Student: The target is a ketosteroid isomerase-like protein from Longispora. Every structure and every outcome discussed here is inferred from a structure prediction model, and none is measured.
Target: MSDILETIDTLYAALDARDGDAMAACYHPEARFRDPLFDLRGAEIGAMWRMLTSRSEDLRAEVSDIRVTGDTKALAHWTARYTFGQRPVVNEVRAAYRFADDARIIDHVDAFDLTYWAGQALGGIPALVTRMPGGAGLLRRKVRRQLDAHMAQSGE
Starting binder: MSEEDARLLYAALLKVIEELIDEPEILAELDAMSDEEKFEFLKDYALRRFGKDNPRLGELIEGIDDWTEEDRKAFLRVMGFTEEQIQ

A model of the two together, with the target as the first chain:
Amino acid sequence: MSDILETIDTLYAALDARDGDAMAACYHPEARFRDPLFDLRGAEIGAMWRMLTSRSEDLRAEVSDIRVTGDTKALAHWTARYTFGQRPVVNEVRAAYRFADDARIIDHVDAFDLTYWAGQALGGIPALVTRMPGGAGLLRRKVRRQLDAHMAQSGE
Amino acid sequence: MSEEDARLLYAALLKVIEELIDEPEILAELDAMSDEEKFEFLKDYALRRFGKDNPRLGELIEGIDDWTEEDRKAFLRVMGFTEEQIQ
């Protein structure tokens, strides 16, 4: 129980410090991560966090309301504040985790309002598109391509 | 307008948005526009981007100004609106 709380605290302290390597270490090698933009497995999770933290100069993150819901499960709320391009973003995220026996994260689901995020990060037209058929998929494909390019350049 | 044509036009809209996501200055200009101005901008953008190389799509884009009520409903169906919402 306390080990999984330490894992959660470590993850968001690392995000707040923009330390993608420390974030990657919080995950089991066979973990899955899903949010509105990504569906990732294994080493892809660390690659995503390294990409996102390397691209931000001002990202701050805070976790709160951590609740253990089972022997290997927890919920939390977390907030990210950063500049995307020249646009300020505040993203409020609800998180659910399942943990392996060694307290590393093996299943991680983040939920946030994609339309609201897109409005902040990209503008009103992209926000509207996220509610249309294929619109969210468009964004998912773009971020997947960005991740693939990052992994190719970094050797991941 | 046929369902096939509506889907072709919708795919063009999505392609335009995909390109504009990489254009933060244009996205900022769009945010400042009225809904009517946004529509005209996106129509003109799509026509310039696709009209020369895809004459069928160019005709569909230019024809938006002349849509009947049935044309509007066909496009809204492709966008995922229910029949109740379309009314």
The first variant carries A12G and I17V, both in the binder's helix 1. How does it compare with the start?

Tutor: Predicted affinity is much higher, so both edits are carried forward. In the start, I17 packs on the target's I125 and V129; the smaller V17 keeps only V129, and the binder's L14 loses its packing on the target's L138. Position 12 has no steady target contact before or after. The contacts don't explain the gain, and neither edit can be credited alone.

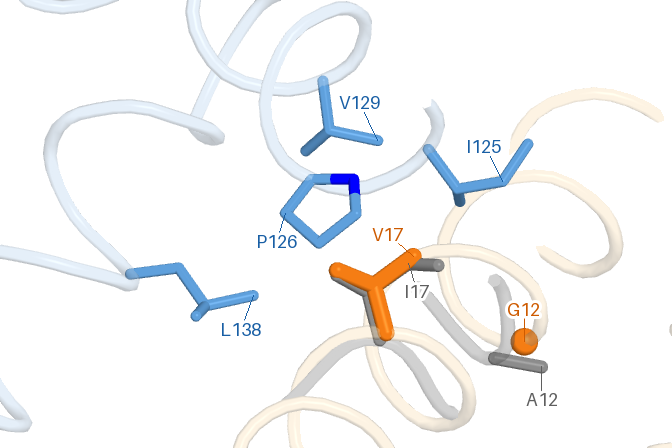
Binder edits I17V and A12G, with the old side chains gray, the new ones orange, and the target's I125, P126, V129 and L138 blue. Here and below, any dashes link polar atoms that lie close in one sampled model; some don't hold up in repeat predictions, and the text doesn't count them.

Student: The next variant adds L27F and D31E, both in helix 2 of the binder. What do they do?

Tutor: Together they are predicted to destabilize the complex strongly, and the best design so far stays as it was. L27 packs on the target's L122 and P126, while D31 forms a salt bridge with the target's R87 and a hydrogen bond to the backbone of G124. With both edits, the model no longer places the interface confidently. Both new side chains are larger, so poor fit is a possible reason.

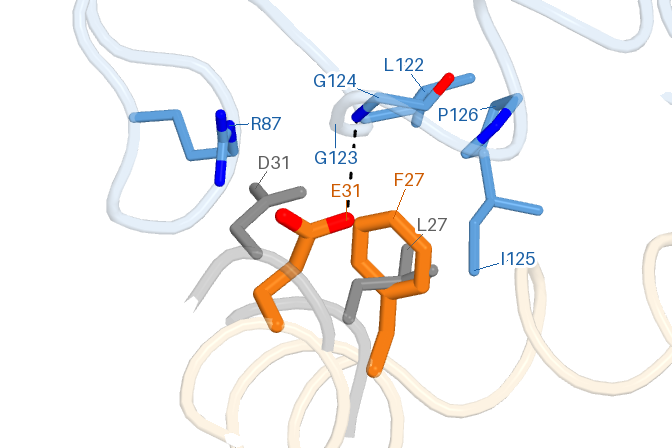
Binder edits D31E and L27F near the target's R87, L122, G123, G124, I125 and P126.

Student: What if D31 becomes asparagine instead, D31N, alongside L42F in helix 3?

Tutor: That pair is strongly disfavored by the calculation and is dropped. D31 has the same two polar contacts to lose, with R87 and the backbone of G124, whereas L42 only grazes the target's I125. No reliable pose shows what replaces them. Asparagine has no negative charge to pair with R87, which probably matters, though L42F could contribute.

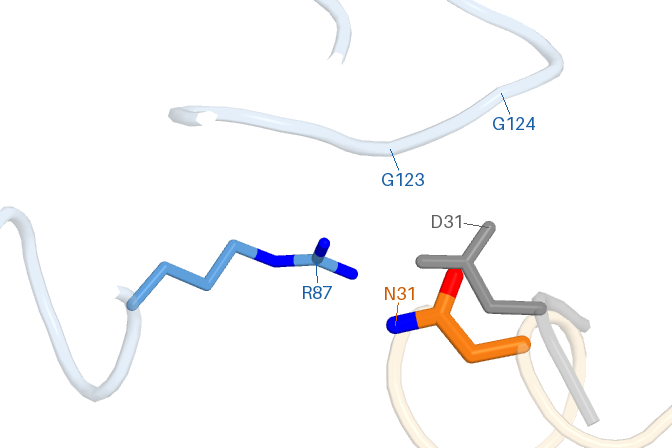
Binder edit D31N, laid onto the earlier design's pose, near the target's R87, G123 and G124.

Student: Now helix 1 again: Y10V and E18Y. Does the interface tolerate them?

Tutor: Predicted affinity is much lower, so neither is kept. Y10 packs on the target's M132 and P133 and hydrogen-bonds to the backbone of P133; E18 packs on L138 and forms a salt bridge with R145. The new arrangement is too uncertain to read. Valine is smaller and not aromatic, and tyrosine lacks glutamate's charge, so both edits plausibly cost contacts.

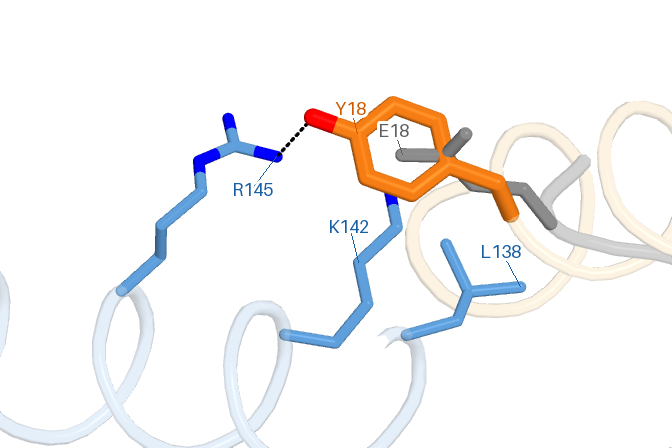
Binder edit E18Y near the target's L138, K142 and R145.

Student: Consider L27I in helix 2 with K38D in helix 3. Isoleucine is still greasy, so is the change harmless?

Tutor: It isn't: the pair is predicted to be highly deleterious, and the best design so far is unchanged. L27 packs on the target's L122 and P126, and K38 makes only slight contact with I125. Confidence in the pose is lost. Isoleucine has a different shape from leucine, and K38D reverses a charge; the result can't separate the two.

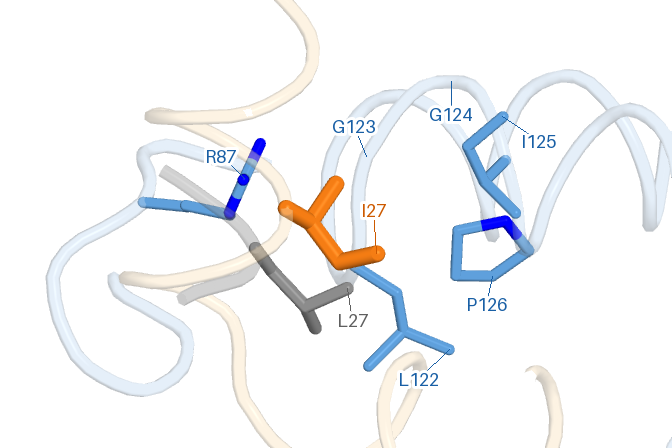
Binder edit L27I, laid onto the earlier design's pose, near the target's R87, L122, G123, G124, I125 and P126.

Student: The next variant has E18K and I21V, both in helix 1. What happens?

Tutor: This is expected to hurt badly, and both edits are discarded. E18 packs on the target's L138 and pairs with R145, and I21 packs on L122 and K142. None of these contacts can be confirmed in the variant. Lysine would put a positive charge where the target is already positive, a likely problem, while valine offers less greasy surface than isoleucine.

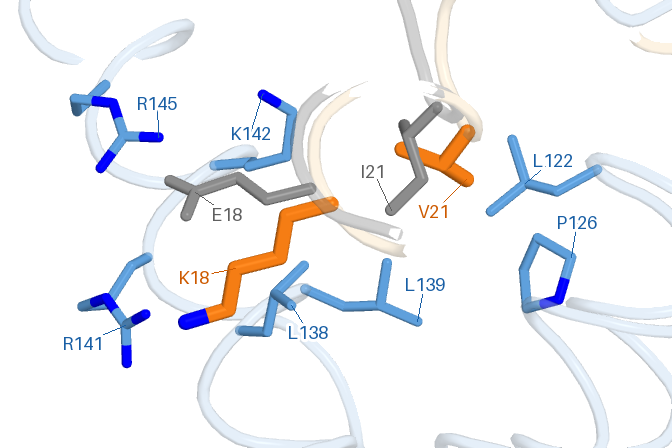
Binder edits I21V and E18K, laid onto the earlier design's pose, near the target's L122, P126, L138, L139, R141, K142 and R145.

Student: Next come L13F in helix 1 and A28D in helix 2. L13 has no steady target contact, and A28 only brushes the target's R87. Do the edits change that?

Tutor: Yes, and the variant is favored by the calculation, so both edits join the best design so far. F13 now packs on the target's V129 and M132, and D28 forms a salt bridge with R87. Elsewhere in the binder, V17 gains L138, I21 gains L139 and D31 gains G123. Added greasy surface and a matched charge probably both help, but their shares are unknown.

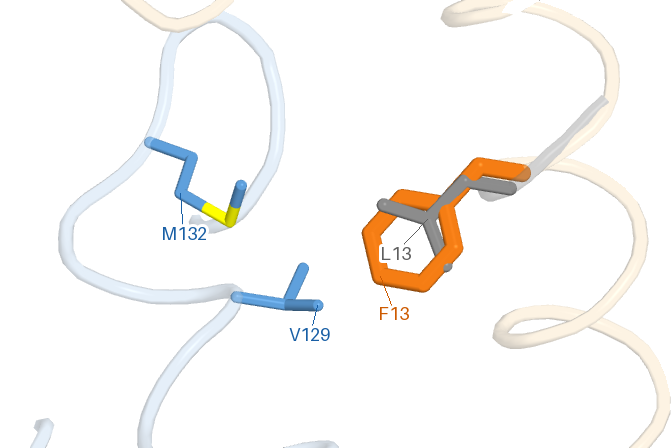
Binder edit L13F near the target's V129 and M132.

Student: On that design, L14Q in helix 1 is paired with V78A in helix 5. Is a polar side chain acceptable at position 14?

Tutor: Not in this pairing: predicted affinity is much lower, and the edits are left out. L14 lies lightly against the target's V129, P133 and L138, and V78 lightly against P133. The variant's own contacts can't be trusted. Glutamine is polar and these neighbors are greasy, a plausible mismatch, but V78A also trims greasy surface.

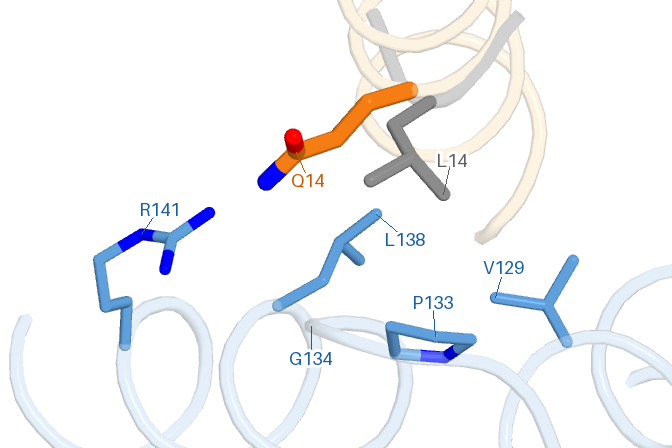
Binder edit L14Q, laid onto the earlier design's pose, near the target's V129, P133, G134, L138 and R141.

Student: What about going large and aromatic, with L14W and L27W?

Tutor: The two tryptophans are predicted to destabilize the complex severely, so both leucines stay. L14 makes light contact with V129, P133 and L138 of the target, and L27 packs on L122 and P126. With tryptophan at both positions, no dependable interface remains. Bulk is the likeliest problem, though which position suffers more is unclear.

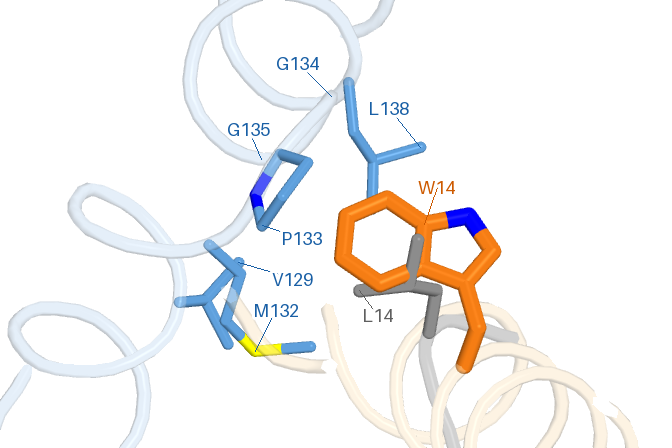
Binder edit L14W near the target's V129, M132, P133, G134, G135 and L138.

Student: Then Y10F and I21L, both in helix 1. The first removes a hydroxyl, and the second only reshapes a greasy side chain. Which way does it go?

Tutor: The pair is predicted to be beneficial, and both edits are carried forward. F10 keeps the packing on the target's M132 and P133 but gives up the hydrogen bond to the backbone of P133. L21 keeps P126, L139 and K142, adds L138, and its backbone hydrogen-bonds to K142. V17 also gains I125, and E18 gains a salt bridge with R141. The extra contacts may outweigh the lost hydrogen bond.

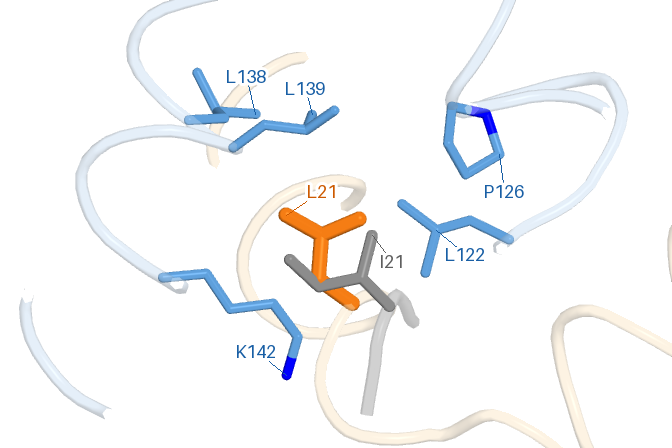
Binder edit I21L near the target's L122, P126, L138, L139 and K142.

Student: V17I would restore the starting residue in helix 1, and here it comes with L42E in helix 3. What is the effect?

Tutor: Predicted affinity drops sharply, so V17 and L42 remain. V17 packs on the target's I125, V129 and L138, and L42 just reaches I125. The variant's interface isn't resolved with confidence. Isoleucine is bulkier than valine, and glutamate brings a charge near a greasy residue; either could be at fault.

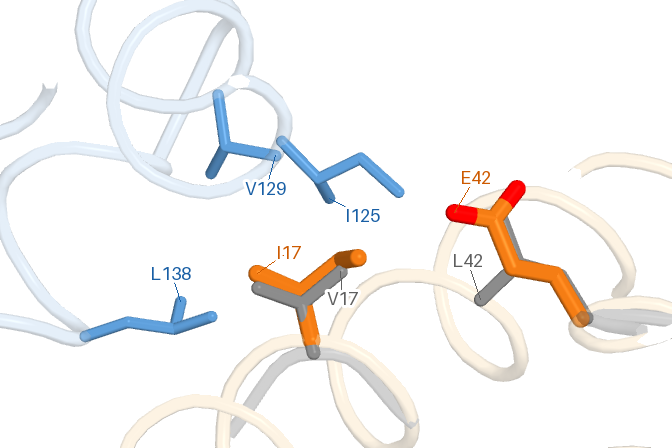
Binder edits V17I and L42E, laid onto the earlier design's pose, near the target's I125, V129 and L138.

Student: Next are D22L in helix 1 and K38S in helix 3. Can the interface spare those charges?

Tutor: The calculation disfavors this strongly, and the best design so far stands. D22 forms a salt bridge with the target's K142, while K38 has only a faint contact with I125. The model gives no trustworthy replacement contacts. Leucine can't pair with K142's charge, so D22L is a plausible cause, though K38S isn't ruled out.

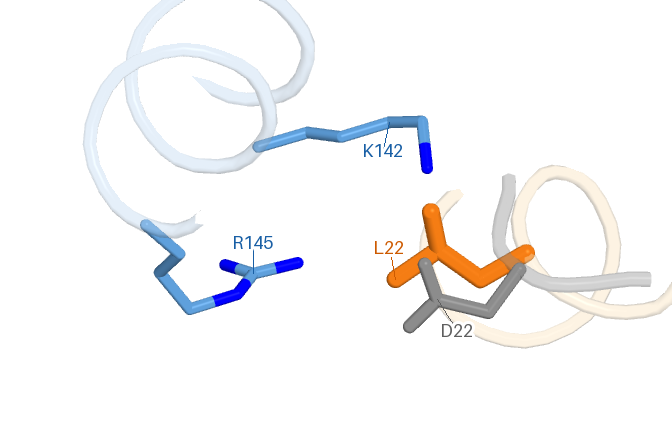
Binder edit D22L, laid onto the earlier design's pose, near the target's K142 and R145.

Student: D31E returns, now with L30F, also in helix 2. Glutamate keeps the charge, so does it keep the contacts?

Tutor: Only some of them, and the variant is predicted to be strongly deleterious. E31 still packs on the target's G123 and hydrogen-bonds to the backbone of G124, and now of I125, but the salt bridge with R87 is gone. F30 packs on I125 just as L30 does. L21 gains L122, yet V17 loses I125 and L138, and E18 loses R141. Those losses probably outweigh the gains; neither edit is kept.

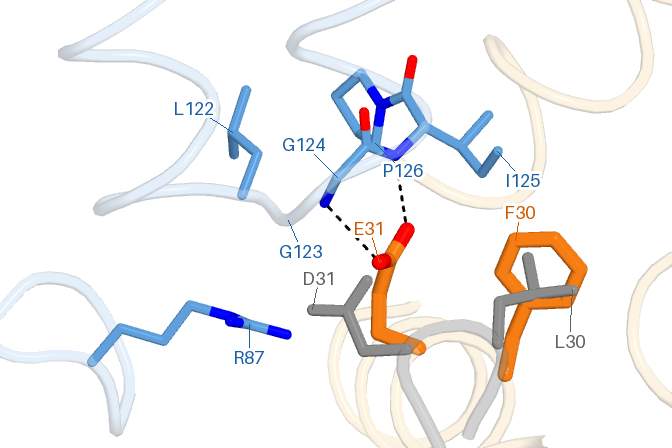
Binder edits D31E and L30F near the target's R87, L122, G123, G124, I125 and P126.

Student: What about D28E and D31N together, two edits facing the target's R87?

Tutor: Predicted affinity is lower, though the drop is less severe than the last one. E28 keeps a salt bridge with R87 and packs on it too. N31 still packs on G123, but it loses its salt bridge with R87 and exchanges the hydrogen bond to G124's backbone for one to L122's. V17 also loses I125. The missing charge at position 31 is a likely contributor, and both aspartates stay.

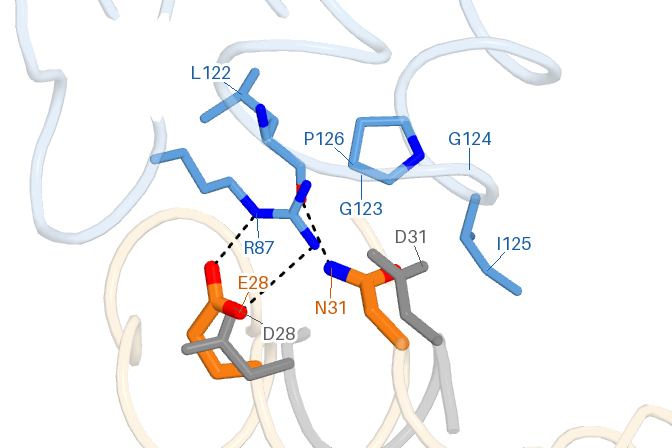
Binder edits D31N and D28E near the target's R87, L122, G123, G124, I125 and P126.

Student: Now L21I, which reverses an earlier edit, with L27Y in helix 2?

Tutor: This pair is expected to hurt a great deal, so both leucines are retained. L21 packs on the target's P126, L138, L139 and K142, with its backbone hydrogen bond to K142, and L27 packs on P126. No firm contacts can be read afterwards. Tyrosine is larger and partly polar, which may not suit position 27, but L21I may share the blame.

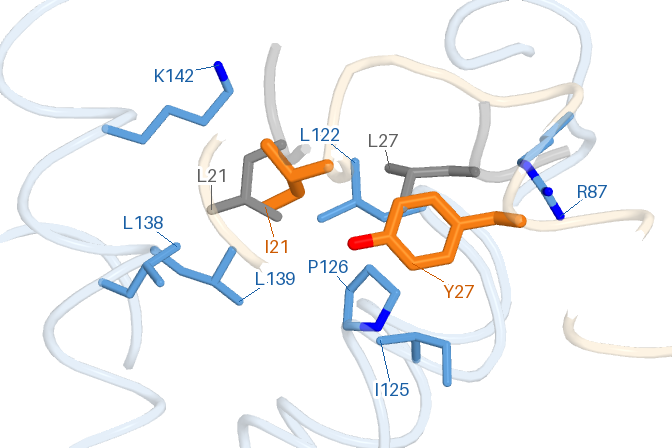
Binder edits L21I and L27Y near the target's R87, L122, I125, P126, L138, L139 and K142.

Student: L14M in helix 1 and M79F in helix 5 both stay greasy. Is that neutral?

Tutor: No, it is predicted to be deleterious, by a plain rather than a large margin. M14 keeps the target's L138 and even adds V129, and F79 still packs on M132 as M79 does. The one listed loss is L21's packing on L139. These contacts don't clearly explain the drop, and the best design so far is unchanged.

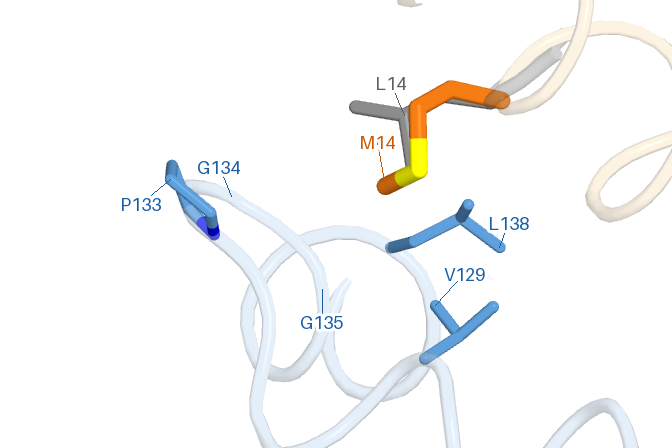
Binder edit L14M near the target's V129, P133, G134, G135 and L138.

Student: And L27Q in helix 2 with L42I in helix 3?

Tutor: The complex is predicted to be much less stable, and neither edit is adopted. L27 packs on the target's P126, and L42 barely meets I125. The variant's pose is too doubtful to show new contacts. Glutamine's polarity is a poor match for a greasy contact, a reasonable inference that the pairing with L42I leaves unproven.

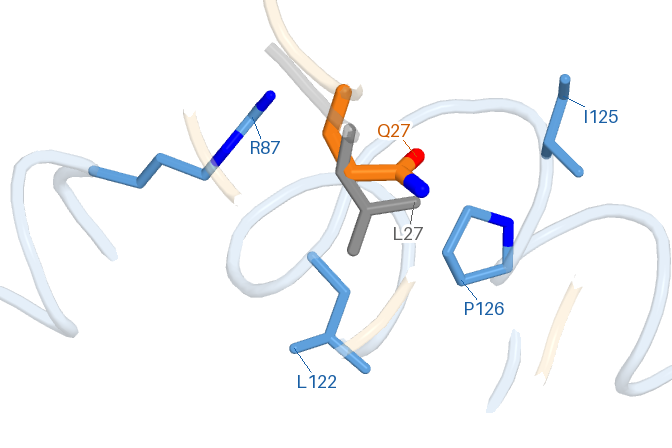
Binder edit L27Q near the target's R87, L122, I125 and P126.

Student: Which design is the best overall, then?

Tutor: It is the one carrying A12G, I17V, L13F, A28D, Y10F and I21L, with predicted affinity much higher than the start's.
Final binder: MSEEDARLLFAGFLKVVEELLDEPEILDELDAMSDEEKFEFLKDYALRRFGKDNPRLGELIEGIDDWTEEDRKAFLRVMGFTEEQIQ

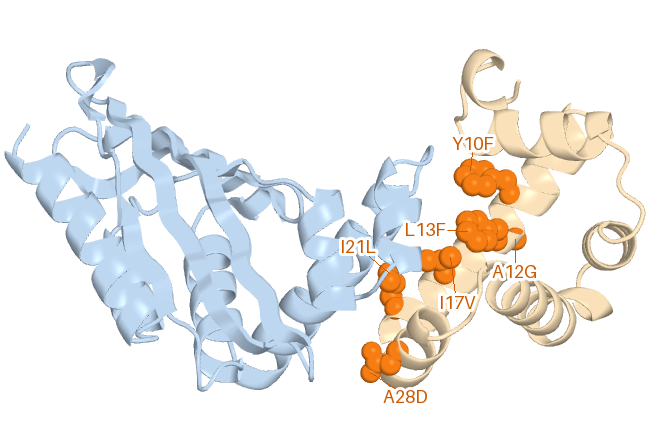
The whole final complex, with the target pale blue, the binder pale orange, and the side chains that differ from the start as orange spheres.

Student: What does this target want from a binder?

Tutor: The predictions favor a greasy stripe along helix 1, flanked by negative charges. F10 and F13 lie on the target's M132, with P133 also under F10 and V129 under F13. L14, V17 and L21 cover the stretch from I125 to L139. At position 10 an aromatic ring seems to matter more than tyrosine's hydroxyl. In helix 2, L27 meets P126 and L30 meets I125; in helix 5, M79 meets M132.

The charges answer a positive target surface: E18 pairs with R141 and R145, D22 with K142, and D28 and D31 with R87. Aspartate looks best at position 31, since both glutamate and asparagine there lose the R87 salt bridge wherever the pose can be read.

The predictions advise against removing or reversing these negative charges, and against replacing L14 or L27: every variant that does so falls, whether the new side chain is polar, bulky or merely a different greasy one. Every variant pairs two edits, though, so these are patterns, not proof for any single change. Positions 38 and 42 touch the target only lightly, and their own effects remain unresolved.